# Reading a nanobody interface with a methyltransferase domain, mutation by mutation

The starting design is a 117-residue nanobody (VHH) that lies across a patch of strands and loops on its target. That target is a methyltransferase type 11 domain-containing protein from metagenomes, and the sequence may cover just one domain of it.

Target sequence: MDLDRTGMWSRRKPAEDVRRLTGADVVLDVGCGKGRHMIFPVSVGLDNDKRAVTAAREMGRPVVLGDAHHLPFRNVFEIALLWGVLNFVRDPNRVYAEANRVSRQDPVYSLVNYAKSARWKLTVKK

Starting nanobody: QVQLQESGGGLVEAGGSLRLSCLGSGLIDSLLNMGWFRQAPGKEREFVASIPASGDPTNYADSVKGRFTISRDNAKNTVYLQMSSLKPEDTAVYYCAGVYLRIGLVWGQGTQVTVSS

The predicted pose of the binder on its target:
């Protein structure tokens, strides 16, 4: 099954499926919350919710407090993940563009509580 | 700016040990995560081990679990890879990589490890 078609990533083993299908080890999780999907060998997360970031850091997860519309990185990760974040941002096209800028491979995304993400990803393909 | 410099590679017999070092310099106080990778001739680069800035949890590729140990010395801004029970299949150029706030992913130049049978 195509990773970007189901939207079910947010509740199962989506990170394991992405790792298996993409081979990525160095991953940015955009809108990571407390970091529950940060299972990649070299994961970094970003979220704008100070309480979530604080909780993640207390668990030892390398998470940065930041704005997904302005990712604080110049160089690329192997892949950026946008799981359940595009529904909740002011400008989802800007957030996707930022993720794409810092991602060597096409970003992987899903939408929470709505239609599967396949059609949205097809309109924003490289 | 951050620069990473590996050292400690060399030629060793199978069953031997080496310790690799990755020294960071520059704006190193923004470190988020560190890892070791390796690339054998004709193969893609592969993950070996990682350690977040907090020091835990460490991660290892299955092929090196129980033989390699990643560690950090924060005072020296150095990450180590202690390699034991080395095999010819461990022969590769070893790279350290770090993820830094404001910069992103930074790679070292690599250090050659050759394990003779």
């Amino acid at each position: 099954m195509d990773l970007d078609r189901t939207g079910m990533w947010s509740r199962r083993k989506p990170a394991e499926d992405v790792r298996r299908l993409t081979g990525a080890d160095v991953v940015l999780d955009v809108g990571c919350g407390k970091g529950r999907h940060m299972i990649f060998p070299v994961s970094v997360g970003l979220d704008n919710d100070k309480r979530a970031v604080t909780a993640a850091r207390e668990m030892g997860r390398p998470v940065v407090l930041g704005d997904a519309h302005h990712l604080p990185f110049r160089n690329v990760f192997e892949i950026a993940l946008l799981w359940g974040v595009l529904n909740f941002v002011r400008d989802p096209n800007r957030v996707y563009a930022e993720a794409n800028r810092v991602s060597r491979q096409d970003p992987v995304y899903s939408l929470v509580n709505y239609a599967k993400s396949a059609r949205w990803k097809l309109t924003v393909k490289k | 700016q951050v620069q990473l410099q590996e050292s400690g590679g060399g030629l060793v017999e199978a069953g031997g040990s080496l310790r690799l070092s990755c020294l960071g310099s520059g704006l190193i106080d923004s470190l988020l995560n560190m890892g070791w990778f390796r690339q054998a001739p004709g193969k893609e680069r592969e993950f070996v081990a990682s350690i977040p800035a907090s020091g835990d949890p460490t991660n290892y590729a299955d092929s090196v679990k129980g033989r390699f140990t990643i560690s950090r010395d924060n005072a020296k801004n150095t990450v180590y890879l202690q390699m034991s029970s080395l095999k010819p299949e461990d022969t590769a150029v070893y790279y350290c990589a770090g993820v830094y706030l404001r910069i992103g992913l930074v790679w070292g130049q690599g250090t050659q490890v050759t394990v003779s049978s």

Numbering runs sequentially along each chain, rather than by an antibody scheme. All structures and binding effects here are predictions from computer-built interfaces, not measurements.

In the binder's CDR1, L32 rests on target V44, V64 and F73, while N33 sits against V42 and P62 and hydrogen-bonds to the S43 backbone. Framework residues F37 and F47 together cover target D25, V26, P41 and V42. In CDR2, S50 hydrogen-bonds to the backbone of target P41, and P52 touches P62.

From CDR3, V99 meets target V44 and F77, L101 meets V64 and P72, and L105 meets V26. The backbone of binder R102, I103 and L105 makes hydrogen bonds along the target loop from P72 to N75.

## 1. S30R/N33I

In the S30R/N33I variant, predicted recognition of the target improves over the starting design. Binder I33 gives up the asparagine's hydrogen bond to target S43 but stays against V42 and P62, nonpolar neighbors that plausibly suit isoleucine better. Position 30 had no stable contact, and its new arginine lies near target R57, a like charge.

Elsewhere, binder R45 gains a salt bridge to target E78, and binder P57 settles onto target G60. Neither mutation can take sole credit, and both carry forward in what is now the current lead.

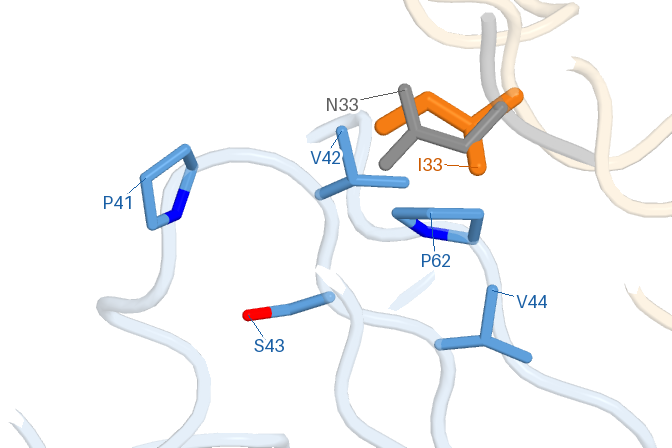
N33I beside target V42, S43 and P62, with the old side chain in gray, the new one in orange and target residues in blue. Here and below, any dashes link polar atoms that lie close in one sampled model; the text goes by what most predictions agree on, which may be fewer bonds.

## 2. I33F

Following I33F, the target is expected to be bound far more weakly than by the current lead. The ring keeps isoleucine's contacts with target V42 and P62 and also reaches S43 and V44, but binder F47 loses its hold on V42. My reading is that the ring is too bulky here and disturbs the neighboring packing. I33 stays.

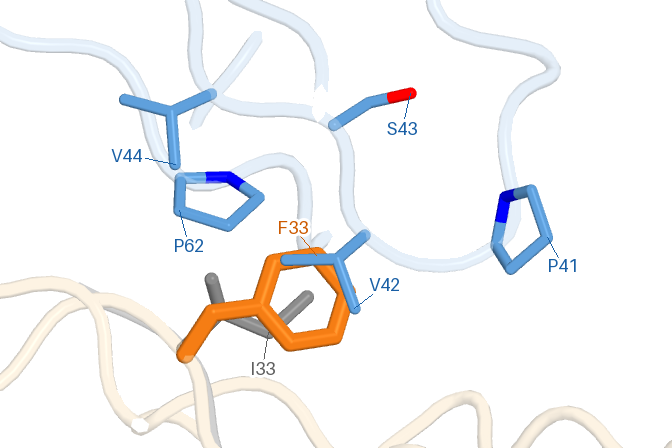
I33F with target V42, S43, V44 and P62.

## 3. V99F/I103R

Carrying V99F/I103R, the binder is severely impaired in predicted binding relative to the current lead. F99 adds target F73 and V76 to valine's partners, V44 and F77. Meanwhile, binder L32 comes off V44 and F73, and binder F37 comes off V26, which suggests the ring crowds a shared hydrophobic surface.

R103 also loses the backbone hydrogen bonds that isoleucine made with target R74 and N75. Either mutation could account for the drop, and neither is kept.

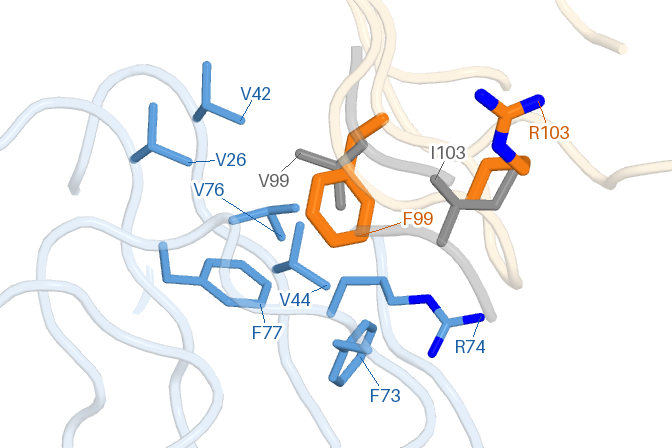
V99F/I103R among target V44, F73, R74, V76 and F77.

## 4. R102E/G104F

Taken as a pair, R102E/G104F appears to disfavor binding strongly in the model. In the current lead, binder R102 forms backbone hydrogen bonds with target P72 and R74, and G104 just grazes F73 and N75.

The variant has no reliable pose, so there are no new contacts to interpret. Glycine may provide clearance or a backbone shape that phenylalanine cannot, but the charge reversal at 102 is also a candidate. Both mutations are dropped.

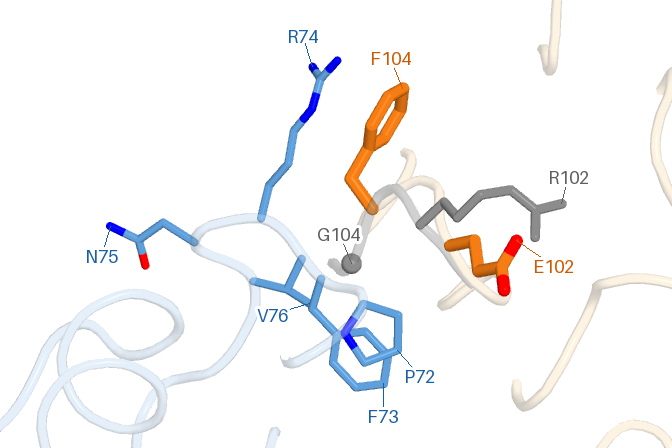
R102E/G104F along the target loop from P72 to V76.

## 5. I33M/I103L

The I33M/I103L variant loses predicted affinity against the current lead. Binder M33 still touches target V42 and P62 and extends to S43, while binder F47 slips off V42, just as it does with phenylalanine at 33. L103 keeps backbone bonding to target N75 but loses it to R74.

Both swaps preserve hydrophobic character, so shape is the likelier problem, though the two effects cannot be separated. The lead keeps both isoleucines.

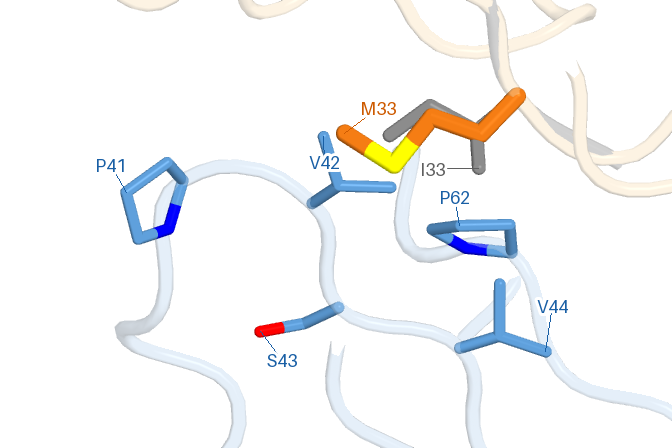
I33M next to target V42, S43 and P62.

## 6. L101F

In the L101F variant, computed recognition of the target is about equal to that of the current lead. Phenylalanine lies against target V64 and P72, the same partners leucine has. This spot seems to have room for a larger nonpolar side chain without rewarding it, so L101 remains.

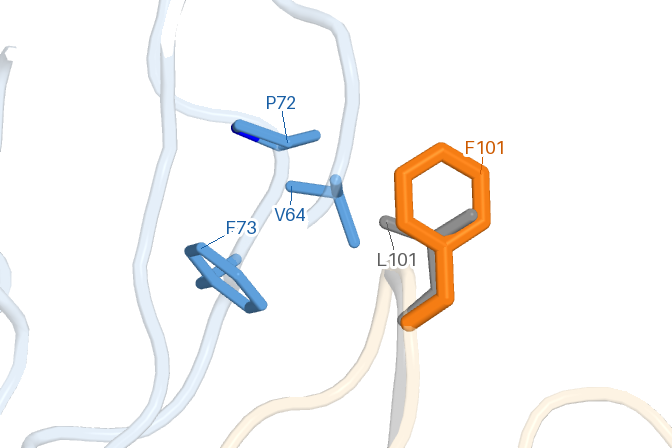
L101F with target V64, P72 and F73.

## 7. S54K/L105N

Following S54K/L105N, the target should be bound less well than by the current lead, according to the prediction. In CDR2, serine only brushes target G60, whereas K54 hydrogen-bonds to the backbone of target R57.

In CDR3, N105 retains leucine's contact with target V26 and its backbone bond to N75, but it places a polar amide against a valine. Binder F47 also loses target V42. Whatever the new hydrogen bond is worth, the pair is a net loss and is discarded.

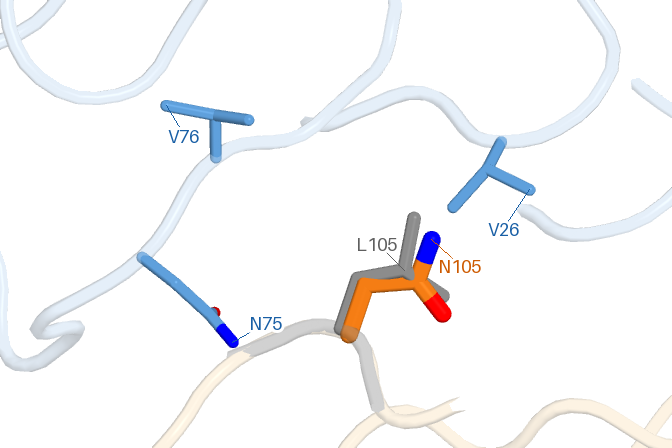
L105N near target V26, N75 and V76.

## 8. P57S

Carrying P57S, the binder is essentially unchanged in predicted binding relative to the current lead. Proline's packing on target G60 gives way to a hydrogen bond from serine to the backbone of target M59. One modest contact apparently substitutes for another, and the lead retains P57.

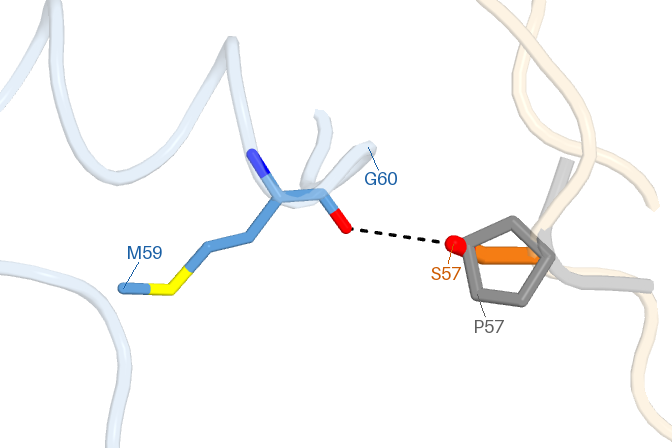
P57S beside target M59 and G60.

## 9. R30G/I103F

Taken together, R30G/I103F appears roughly binding-neutral in the model. Glycine removes the positive charge near target R57 and makes no lasting contact of its own. F103 keeps backbone bonding to target N75 but not R74, and the salt bridge from binder R45 to target E78 disappears.

Relief of charge repulsion might offset those losses, or all these effects might be small. In this combination, at least, neither R30 nor I103 is essential. The current lead stands.

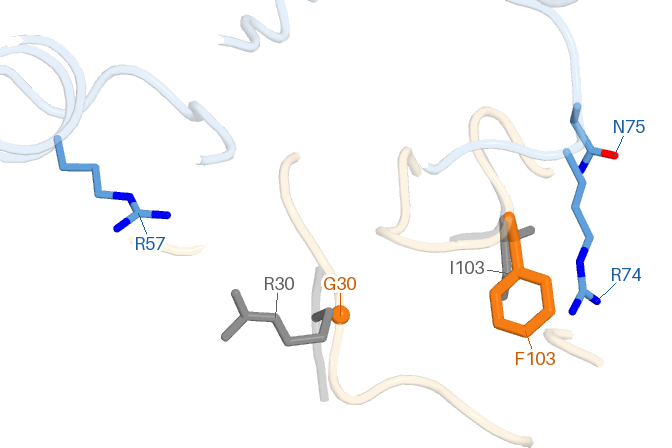
R30G/I103F with target R57, R74 and N75.

## 10. I103Y/G104V

The I103Y/G104V variant loses a great deal of predicted affinity compared with the current lead. Binder I103 normally pairs its backbone with target R74 and N75, with G104 lightly touching F73 and N75, but the variant cannot be placed with confidence.

An aromatic residue at 103 is tolerated in variant 9, and both variants that replace G104 lack a dependable pose. That points toward the glycine, although it is never changed alone and tyrosine's hydroxyl could matter. Neither mutation carries forward.

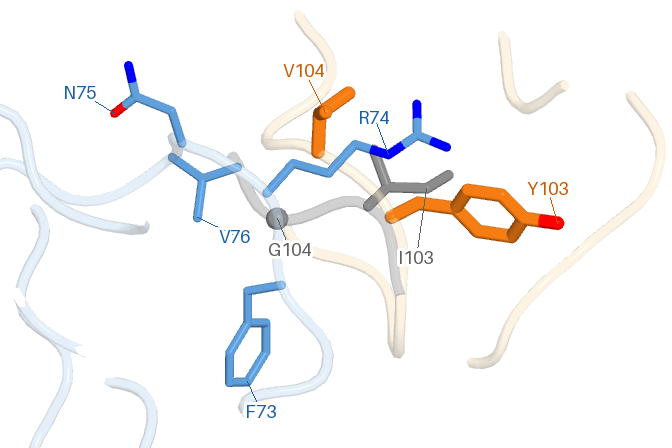
I103Y/G104V against target F73, R74, N75 and V76.

## 11. L32Y/N59T

In the L32Y/N59T variant, predicted recognition is far poorer than in the current lead. Binder L32 normally nestles among target V44, V64 and F73, while binder N59 makes only glancing contact with F40 and P41.

No trustworthy pose emerges. I would suspect tyrosine first, since it brings a large ring and a hydroxyl into a nonpolar cluster, but N59T cannot be excluded. The pair is rejected.

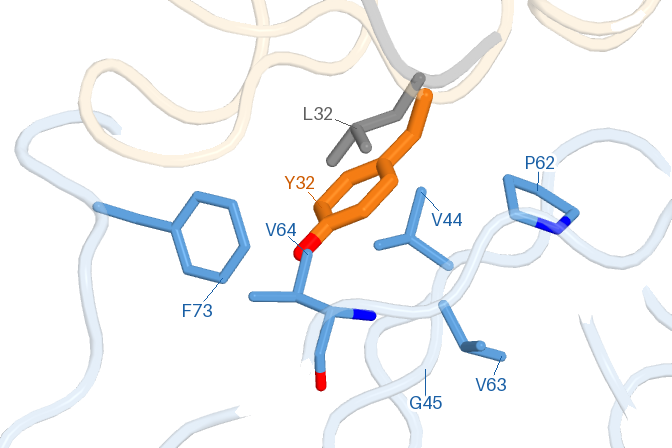
L32Y overlaid on the earlier design's pose, near target V44, V64 and F73.

## 12. L105N

Following L105N alone, the target is predicted to be bound worse than by the current lead. As in variant 7, asparagine keeps the contact with target V26 and the backbone bond to N75, while binder F47 loses V42.

This mutation is therefore enough to cause a decline without S54K. Leucine is probably the better chemical match for V26, a difference that simply being in contact does not reveal. L105 stays.

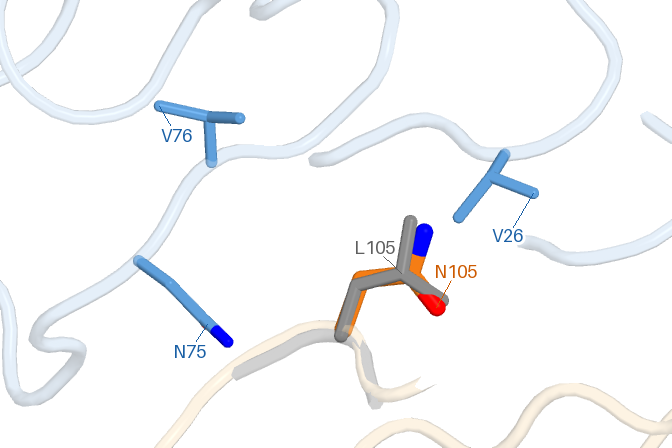
L105N with target V26, N75 and V76.

## 13. P57D/Y100F

Carrying P57D/Y100F, the binder is impaired in computed binding relative to the current lead. D57 barely reaches target G60, where proline packs against it, and binder residue 100 only skims target F73 with or without its hydroxyl.

Serine at 57 is tolerated and supplies a replacement hydrogen bond, whereas aspartate supplies none. That may explain the difference, but Y100F could contribute too. Neither is adopted.

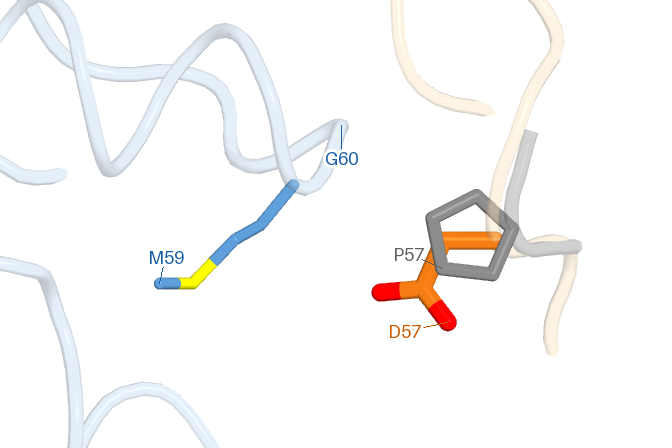
P57D near target M59 and G60.

## 14. R102G

Taken on its own, R102G appears to favor binding in the model, and this variant becomes the current lead. Glycine keeps the backbone pairing with target P72 and a hydrogen bond to R74, although the backbone-to-backbone bond with R74 is gone.

The contacts alone do not explain the gain. Glycine may let CDR3 settle with less strain, or it may help to remove a positive charge near target R74.

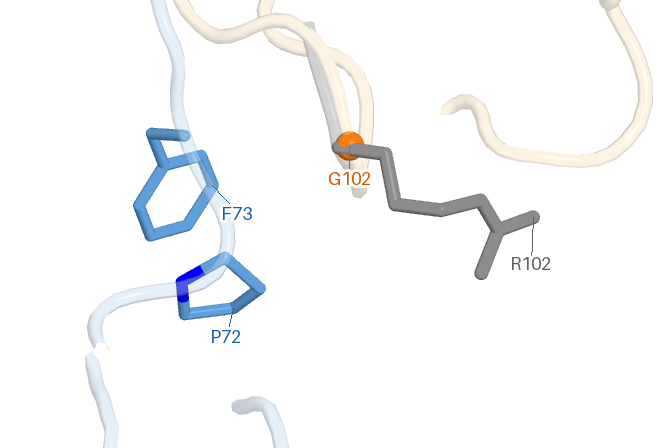
R102G beside target P72 and F73.

## 15. S54D/V106Y

The S54D/V106Y variant loses much of its predicted affinity against the current lead, which now includes G102. Binder residue 54 trades a faint contact with target G60 for an equally faint one with target R57, forming no salt bridge. Y106 loses valine's slight touch on target N75.

These small contact changes do not account for so large a drop, and both mutations are left out.

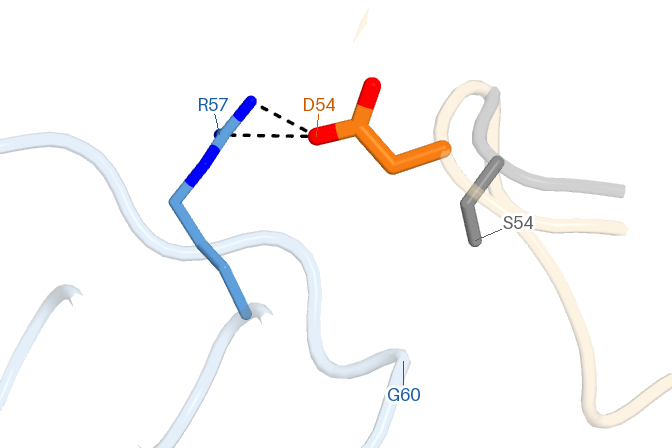
S54D with target R57 and G60.

## The best design and what this target wants

The best design overall is variant 14, which carries S30R/N33I/R102G. It has a confidently modeled interface and is predicted to bind far better than the starting nanobody.

Final nanobody: QVQLQESGGGLVEAGGSLRLSCLGSGLIDRLLIMGWFRQAPGKEREFVASIPASGDPTNYADSVKGRFTISRDNAKNTVYLQMSSLKPEDTAVYYCAGVYLGIGLVWGQGTQVTVSS

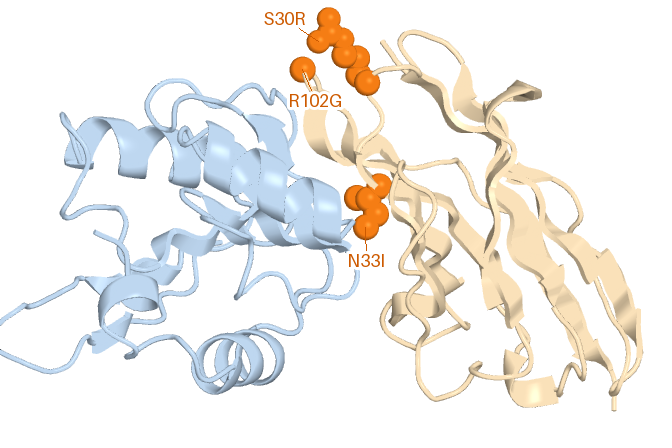
The whole final complex, with the target in pale blue, the binder in pale orange and side chains that differ from the start as orange spheres.

The predictions favor well-fitted hydrophobic side chains over the target's V26, V42, V44, P62, V64, F73 and F77. On the binder, that means keeping L32, I33, V99 and L105, supported by framework F37 and F47. The contact between binder F47 and target V42 is worth watching, since every variant recorded as losing it is predicted to bind worse.

Along the target loop from P72 to N75, they favor a CDR3 that bonds through its backbone, with glycine at 102 and, less certainly, at 104. There is more freedom at binder 101, which accepts leucine or phenylalanine, and at 57, which accepts proline or serine. Binder S50 and R45 add polar links to target P41 and E78, though neither is mutated here.

The clearest things to avoid are phenylalanine at binder 33 and asparagine at 105, each unfavorable by itself. Larger residues at 32, 99, 104 and 106 are suspect too, but only on the evidence of paired mutations. Across this patch, the predictions favor a close fit over extra bulk.